User: The target is a TPR repeat protein from Sphingomonadaceae.

Target sequence: MAFRAWRRRCLAVGLLAWMTPPLWGQAPYVAGVTEAREKEWRGLVALAQSAYAQGYGADAVEHARKALTIADELFGPDDPRALISANDLALIVERGGQYREAEQLLRRVFDSYRQTRGEDDPACQMALENLVDFYLARKRPDAARPLAKYALETFRRTTGSASERSRRMAGILAQIPDVSADMAAD

Starting minibinder: MPNFFFLLNFIKQFGRTGSDDVKELLKYFPDYTEEDLEFLKEQFKILKEIKKKKGLSNEEAAKEILKKI

Structure prediction before any mutation:
């Protein structure tokens, strides 16, 4: 639904004249403005990567957050460019110890690819693996285990049980004890 | 357009794919332009040579690729 259609409906009922959103909240469709905003986004992406590589963590976070905000606004939160920016920010804030924010960003990327492209799509598979790897790196096997089981099922279906991706995930899962299954066996 | 995070992710998928076929690797990079695809094919060649030499971390391999670009 277009932003203008929503605004027209509000004005038509007369209840929202005092609630008319600021013009800055509208998605501007002016080719020159959009191109300038996209250049700003690309510049911020480059600055975030440079700062991260040089170990300037605070600068990297600032640039990456701005880049994500612009990408969400300009392209939409489910557009691959917004998802790439979210994934970059996740890596940056993870190195800085902001693990809760990193988790939220990685889950967002996975959920969005799953919803828009399907669970068997390679982009969704990549995002799922990244989320599993994140939980393992954070020493949270309880959170990793259900995702690793899900990932292994997906990889076996889409790439075969003998594939490197399937074997890697099976090895990961084998290193995470399943206390419930062991107790059931006993 | 060298991109550290882009290269880092590309190297991760190279190890997870386990294939010398660049087409299998490129499936994990949807919505890339024709120019991006040519860039990835060239990095695939460089990555194969780098991985033959010794066990580098993904960050080290990305830095080595950036030096060659």
């Amino acid at each position: 639904m277009a932003f203008r259609a929503w605004r027209r409906r509000c004005l038509a009922v007369g209840l929202l004249a005092w609630m008319t959103p600021p013009l800055w909240g509208q998605a501007p469709y002016v080719a020159g403005v959009t191109e300038a905003r996209e250049k700003e986004w690309r510049g911020l992406v480059a600055l975030a990567q440079s700062a991260y590589a040089q170990g300037y963590g605070a600068d990297a976070v600032e640039h990456a957050r701005k880049a994500l905000t612009i990408a969400d606004e300009l392209f939409g939160p489910d557009d691959p460019r917004a998802l790439i920016s979210a994934n970059d920010l996740a890596l940056i804030v993870e190195r800085g110890g902001q693990y809760r924010e990193a988790e939220q960003l990685l889950r967002r990327v996975f959920d969005s690819y799953r919803q828009t492209r399907g669970e068997d799509d390679p982009a969704c598979q990549m995002a799922l693996e990244n989320l599993v790897d994140f939980y393992l790196a954070r020493k949270r096997p309880d959170a990793a285990r259900p995702l690793a089981k899900y990932a292994l099922e997906t990889f076996r279906r889409t790439t075969g049980s003998a594939s490197e991706r399937s074997r890697r995930m099976a090895g990961i899962l084998a290193q995470i004890p399943d206390v419930s299954a062991d107790m059931a066996a006993d | 357009m060298p991109n550290f995070f882009f290269l880092l992710n590309f190297i991760k998928q190279f190890g997870r794919t386990g294939s010398d076929d660049v087409k299998e690797l490129l499936k994990y990079f949807p919505d890339y332009t024709e120019e991006d695809l040519e860039f990835l094919k060239e990095q695939f060649k460089i990555l194969k040579e780098i991985k033959k030499k010794k066990g580098l971390s993904n960050e080290e391999a990305a830095k080595e690729i950036l030096k060659k670009i």

What is its site like?

Reply: It is helical. Binder Phe5 lies against target Tyr52, Leu91 and Ile92, binder Gln13 meets target Met126, and binder Arg16 pairs with target Glu129 and Asp133. All structures and binding effects here are computed, with no experimental test.

User: Does p.Leu8Phe + p.Asp36Glu disrupt the binder's association with the target?

Reply: No, association is predicted to improve, making this the working design. Binder position 8 has no stable contact before or after, while the longer Glu36 newly reaches target Pro22. The binder shifts, bringing its Phe29 onto target Met126 and its Tyr32 onto target Ile84, and its Glu59 switches salt bridges from target Arg95 to Arg168. The added packing may explain the gain.

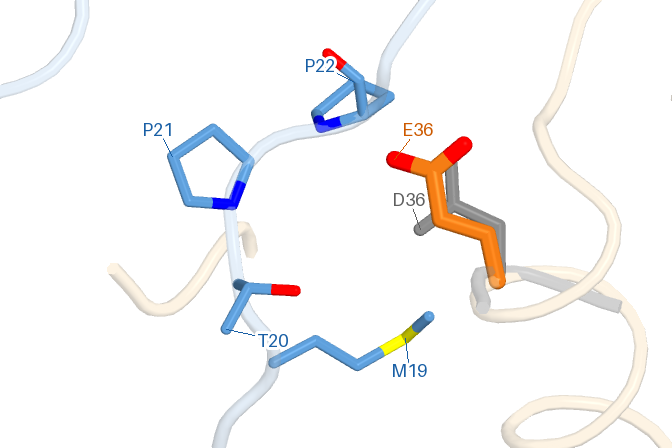
p.Asp36Glu near target Pro21 and Pro22, with the old side chain gray, the new orange and target residues blue. In every panel, a dashed line is a polar contact in that particular model; the description keeps to bonds found in a majority of the models.

User: Rate p.Thr17Asn + p.Leu47Tyr as positive, negative, or null for affinity.

Reply: Strongly negative, by prediction. Binder Thr17 grazes target Glu164 and Arg165, and binder Leu47 rests on target Leu15, but the candidate cannot be placed reliably. Tyrosine may crowd that leucine contact, though either mutation could be responsible.

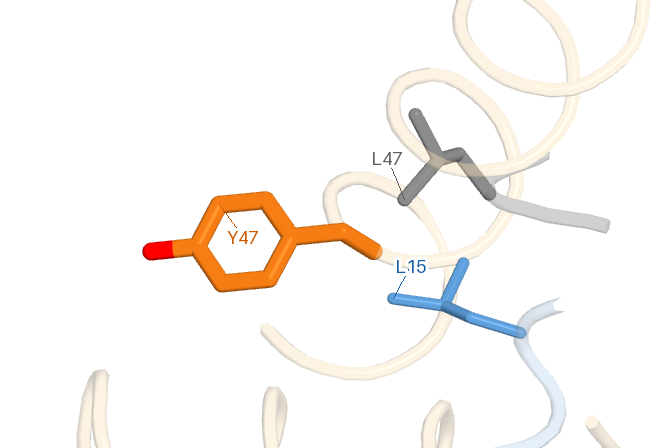
p.Leu47Tyr overlaid on the earlier pose, beside target Leu15.

User: Say we put p.Glu35Tyr + p.Phe39Tyr into the binder. Gain, loss, or no real change?

Reply: A predicted loss. Binder Tyr35 meets target Thr20 and Pro21, where glutamate only skims Thr20, but binder Tyr39 largely gives up phenylalanine's contact with target Leu16. The added hydroxyl may suit that nonpolar neighbor poorly.

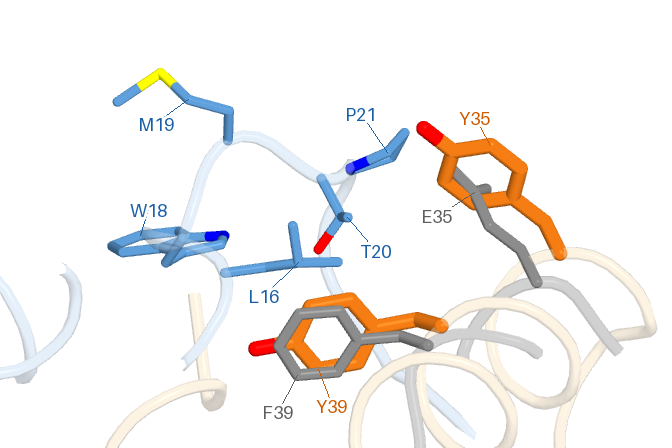
p.Glu35Tyr + p.Phe39Tyr with target Leu16, Thr20 and Pro21.

User: Does p.Gln13Tyr + p.Asp31Phe disrupt association?

Reply: Yes, severely, in the prediction. No dependable pose emerges. In the working design, Gln13 touches target Met126, while Asp31 hydrogen-bonds to target Tyr113 and forms a salt bridge with target Arg117. Phenylalanine can make neither polar interaction, which plausibly contributes.

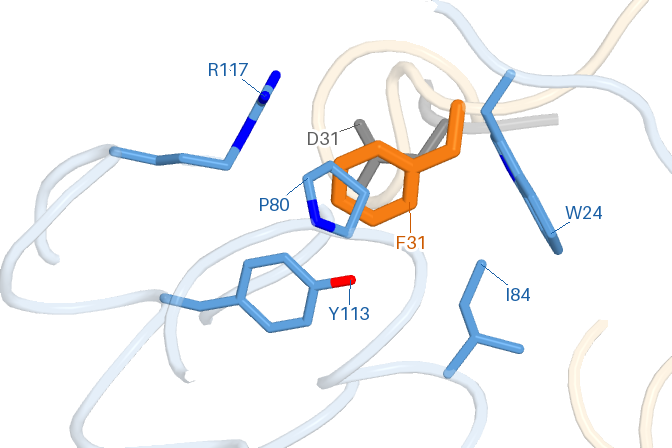
p.Asp31Phe overlaid on the earlier pose, near target Pro80, Tyr113 and Arg117.

User: Is p.Phe6Leu + p.Phe39Leu positive, negative, or null for affinity?

Reply: Positive, as modeled, and both mutations enter the working design. Binder position 6, previously without a stable partner, now brushes target Trp18, and binder position 39 moves from target Leu16 to Trp18. The smaller leucines may fit around that broad ring more easily, though their contributions cannot be separated.

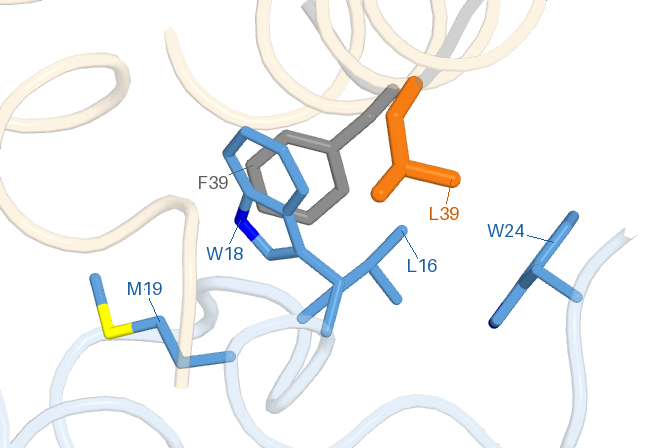
p.Phe39Leu with target Leu16 and Trp18.

User: Suppose we add p.Phe29Ile + p.Glu42Ile. Gain, loss, or no real change?

Reply: A large computed loss. Binder position 29 lets go of target Met126, as does binder Gln13, and binder position 42 loses its faint touch on target Leu16. Binder Pro30 reaches Met126 instead, apparently without compensating. Aromatic rings pair well with methionine, and isoleucine may be too short here.

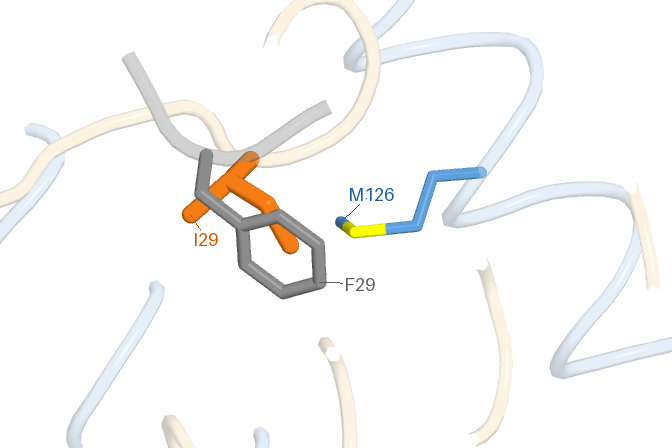
p.Phe29Ile beside target Met126.

User: Does p.Asn3Leu + p.Arg16Tyr interfere with association?

Reply: Yes, major disruption is predicted, and the candidate's placement is uncertain. Beforehand, binder Asn3 has a backbone hydrogen bond with target Gln49, and binder Arg16 bonds to target Asn130 and pairs with Asp133. Tyrosine lacks the positive charge that probably suits this acidic spot.

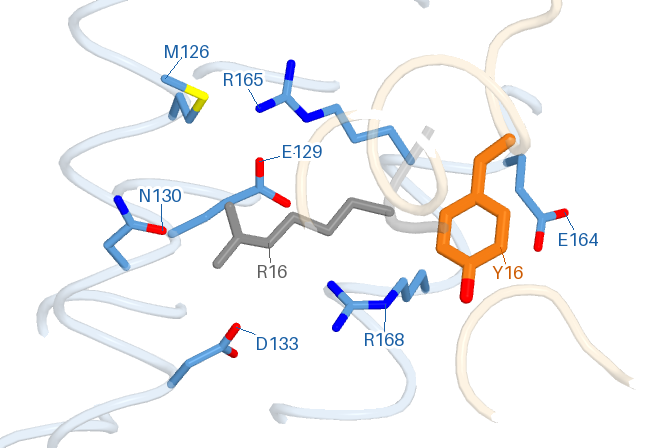
p.Arg16Tyr overlaid on the earlier pose, near target Glu129, Asn130 and Asp133.

User: How does p.Pro2Phe + p.Asp31Met rate for affinity?

Reply: It is expected to be strongly negative, with no trustworthy pose. The working design's Pro2 has a backbone hydrogen bond with target Gln49, and its Asp31 sits against target Pro80 and Arg117. Neutral methionine cannot keep the Arg117 salt bridge, although replacing the rigid proline could also matter.

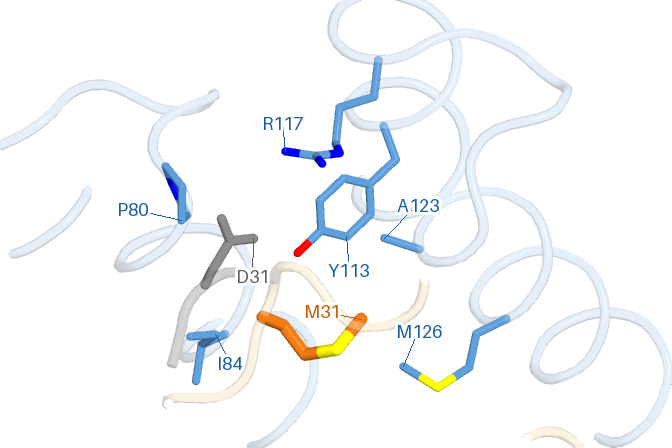
p.Asp31Met overlaid on the earlier pose, near target Pro80 and Arg117.

User: Say we introduce p.Gln13Ile + p.Glu42Gln. Gain, loss, or neither?

Reply: A large predicted loss. Binder Gln13 contacts target Met126 and binder Glu42 skims target Leu16, whereas the candidate has no convincing placement. Branched isoleucine might sit awkwardly in the binder's first helix, but these contacts do not explain so large a drop.

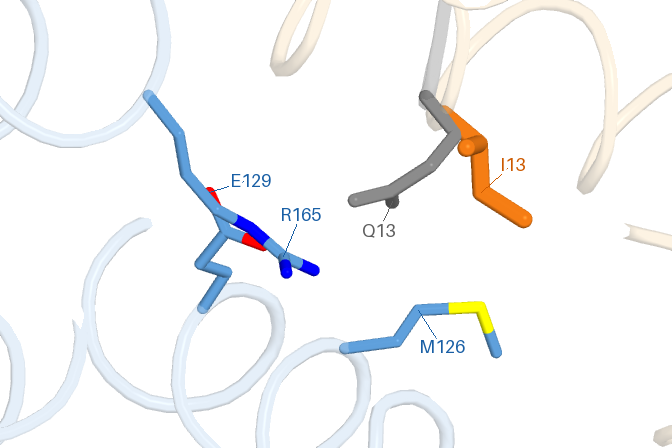
p.Gln13Ile with target Met126, Glu129 and Arg165.

User: Does p.Pro2Ser + p.Phe29Trp disrupt association?

Reply: Yes, greatly, as modeled. Binder Ser2 still hydrogen-bonds to target Gln49 and binder Trp29 still meets target Met126, but the binder moves and its Pro30 leaves target Ala123. The larger ring may force that movement, though the contacts offer only a partial explanation.

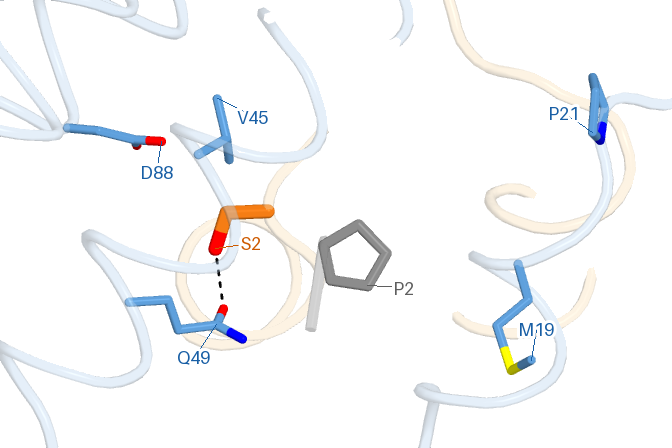
p.Pro2Ser with target Val45, Gln49 and Asp88.

User: Rate p.Leu6Met + p.Arg16Trp for affinity.

Reply: Strongly negative, according to the prediction, which leaves the pose unresolved. Binder Leu6 only brushes target Trp18, whereas binder Arg16 engages target Glu129, Asn130 and Asp133. Trading its charge for an aromatic ring again seems the likelier cause.

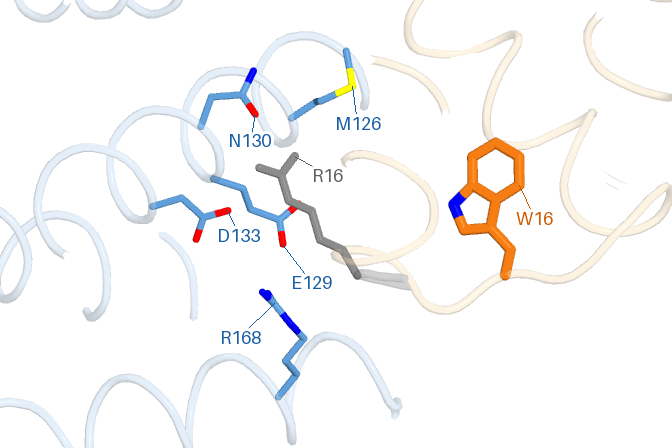
p.Arg16Trp overlaid on the earlier pose, near target Glu129, Asn130 and Asp133.

User: Suppose the binder carries p.Gln13Asp + p.Glu59Trp. Gain, loss, or no real change?

Reply: A large loss is expected, and no reliable pose appears. Tryptophan cannot keep binder Glu59's salt bridge to target Arg168. Aspartate shortens the side chain that meets target Met126 and may repel nearby target Glu129. Either could contribute.

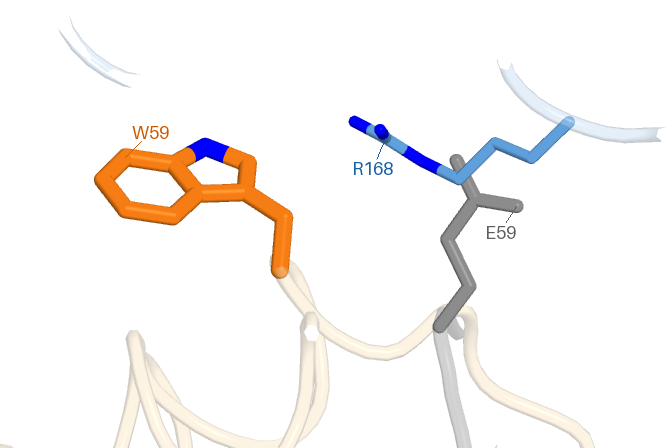
p.Glu59Trp overlaid on the earlier pose, beside target Arg168.

User: Does p.Gln13Trp + p.Ile69Trp disrupt association?

Reply: Yes, predicted association falls sharply. Binder Trp13 extends beyond target Met126 to Pro122 and Arg165, while binder position 69 leaves target Cys10 and grazes Tyr52 and Arg95. The binder shifts, separating its Lys27 from target Pro122 and its Tyr28 from target Met126. The added bulk may displace the second helix.

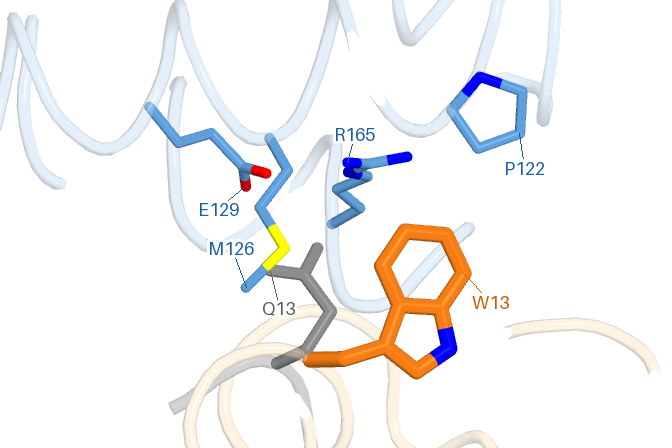
p.Gln13Trp with target Pro122, Met126 and Arg165.

User: Is p.Pro30Gln + p.Leu39Phe positive, negative, or null for affinity?

Reply: Positive, by prediction, and this becomes the working design. Binder Pro30 lies against target Arg117 and Ala123, whereas Gln30 only skims target Pro122. Restoring binder Phe39 gives up the contact with target Trp18, and the pose changes. These contacts do not explain the gain, though removing proline might let the loop settle differently.

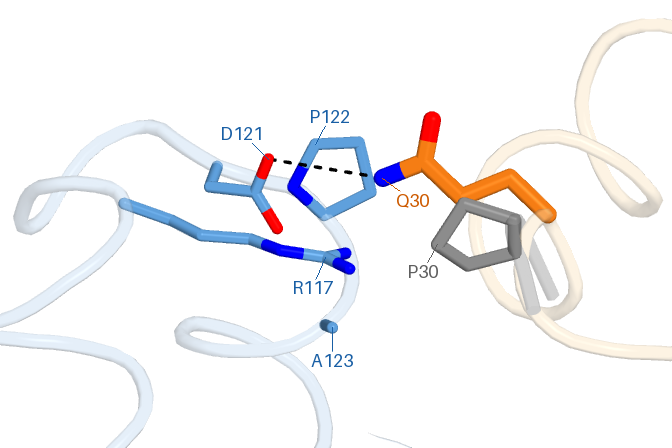
p.Pro30Gln with target Arg117, Pro122 and Ala123.

User: Say we engineer in p.Asn3Asp + p.Gln13Ile. Gain, loss, or no real change?

Reply: A modeled loss. Binder Asp3 hydrogen-bonds to target Gln49, which asparagine now hardly reaches, and binder Ile13 keeps the contact with target Met126, so the contacts leave the decline unexplained. Isoleucine can evidently be placed here, yet both candidates containing it fare worse.

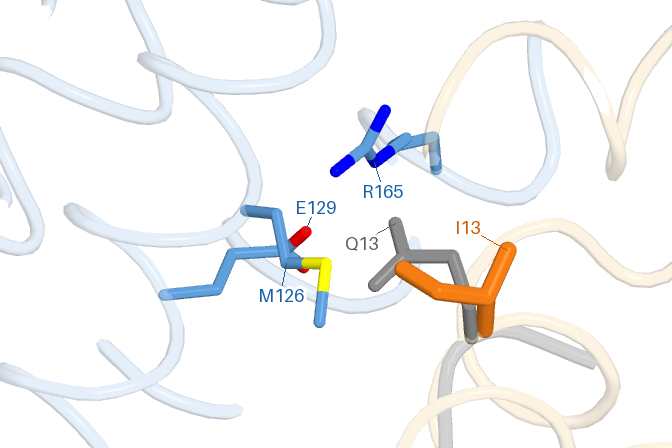
p.Gln13Ile beside target Met126, Glu129 and Arg165.

User: Which design is best overall?

Reply: The one carrying p.Phe6Leu + p.Leu8Phe + p.Pro30Gln + p.Asp36Glu, with position 39 back at phenylalanine. It has a confidently modeled interface and is predicted to bind far better than the start.

Its sequence: MPNFFLLFNFIKQFGRTGSDDVKELLKYFQDYTEEELEFLKEQFKILKEIKKKKGLSNEEAAKEILKKI

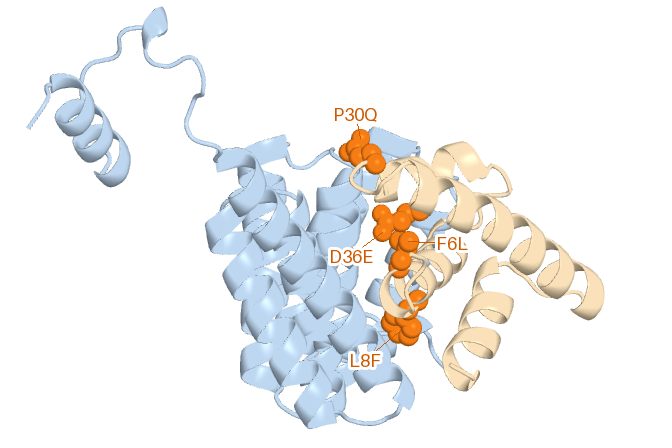
The final complex, with the target pale blue, the binder pale orange and side chains differing from the start as orange spheres.

User: What does this target want from a binder?

Reply: The predictions favor aromatic packing supported by matched charges. Binder Phe5 covers target Tyr52 and Ile92, binder Phe8 meets target Leu91, and binder Tyr32 meets target Ile84. Binder Tyr28, Phe29 and Gln13 gather around target Met126. Among charges, they favor binder Arg16 opposite target Asp133, and binder Asp31 and Glu59 opposite target Arg117 and Arg168, respectively.

They disfavor candidates that exchange those charges for hydrophobic side chains, replace binder Phe29 with isoleucine or tryptophan, or make binder Gln13 aromatic, branched or acidic. Because the mutations come in pairs, each single-position preference remains an inference.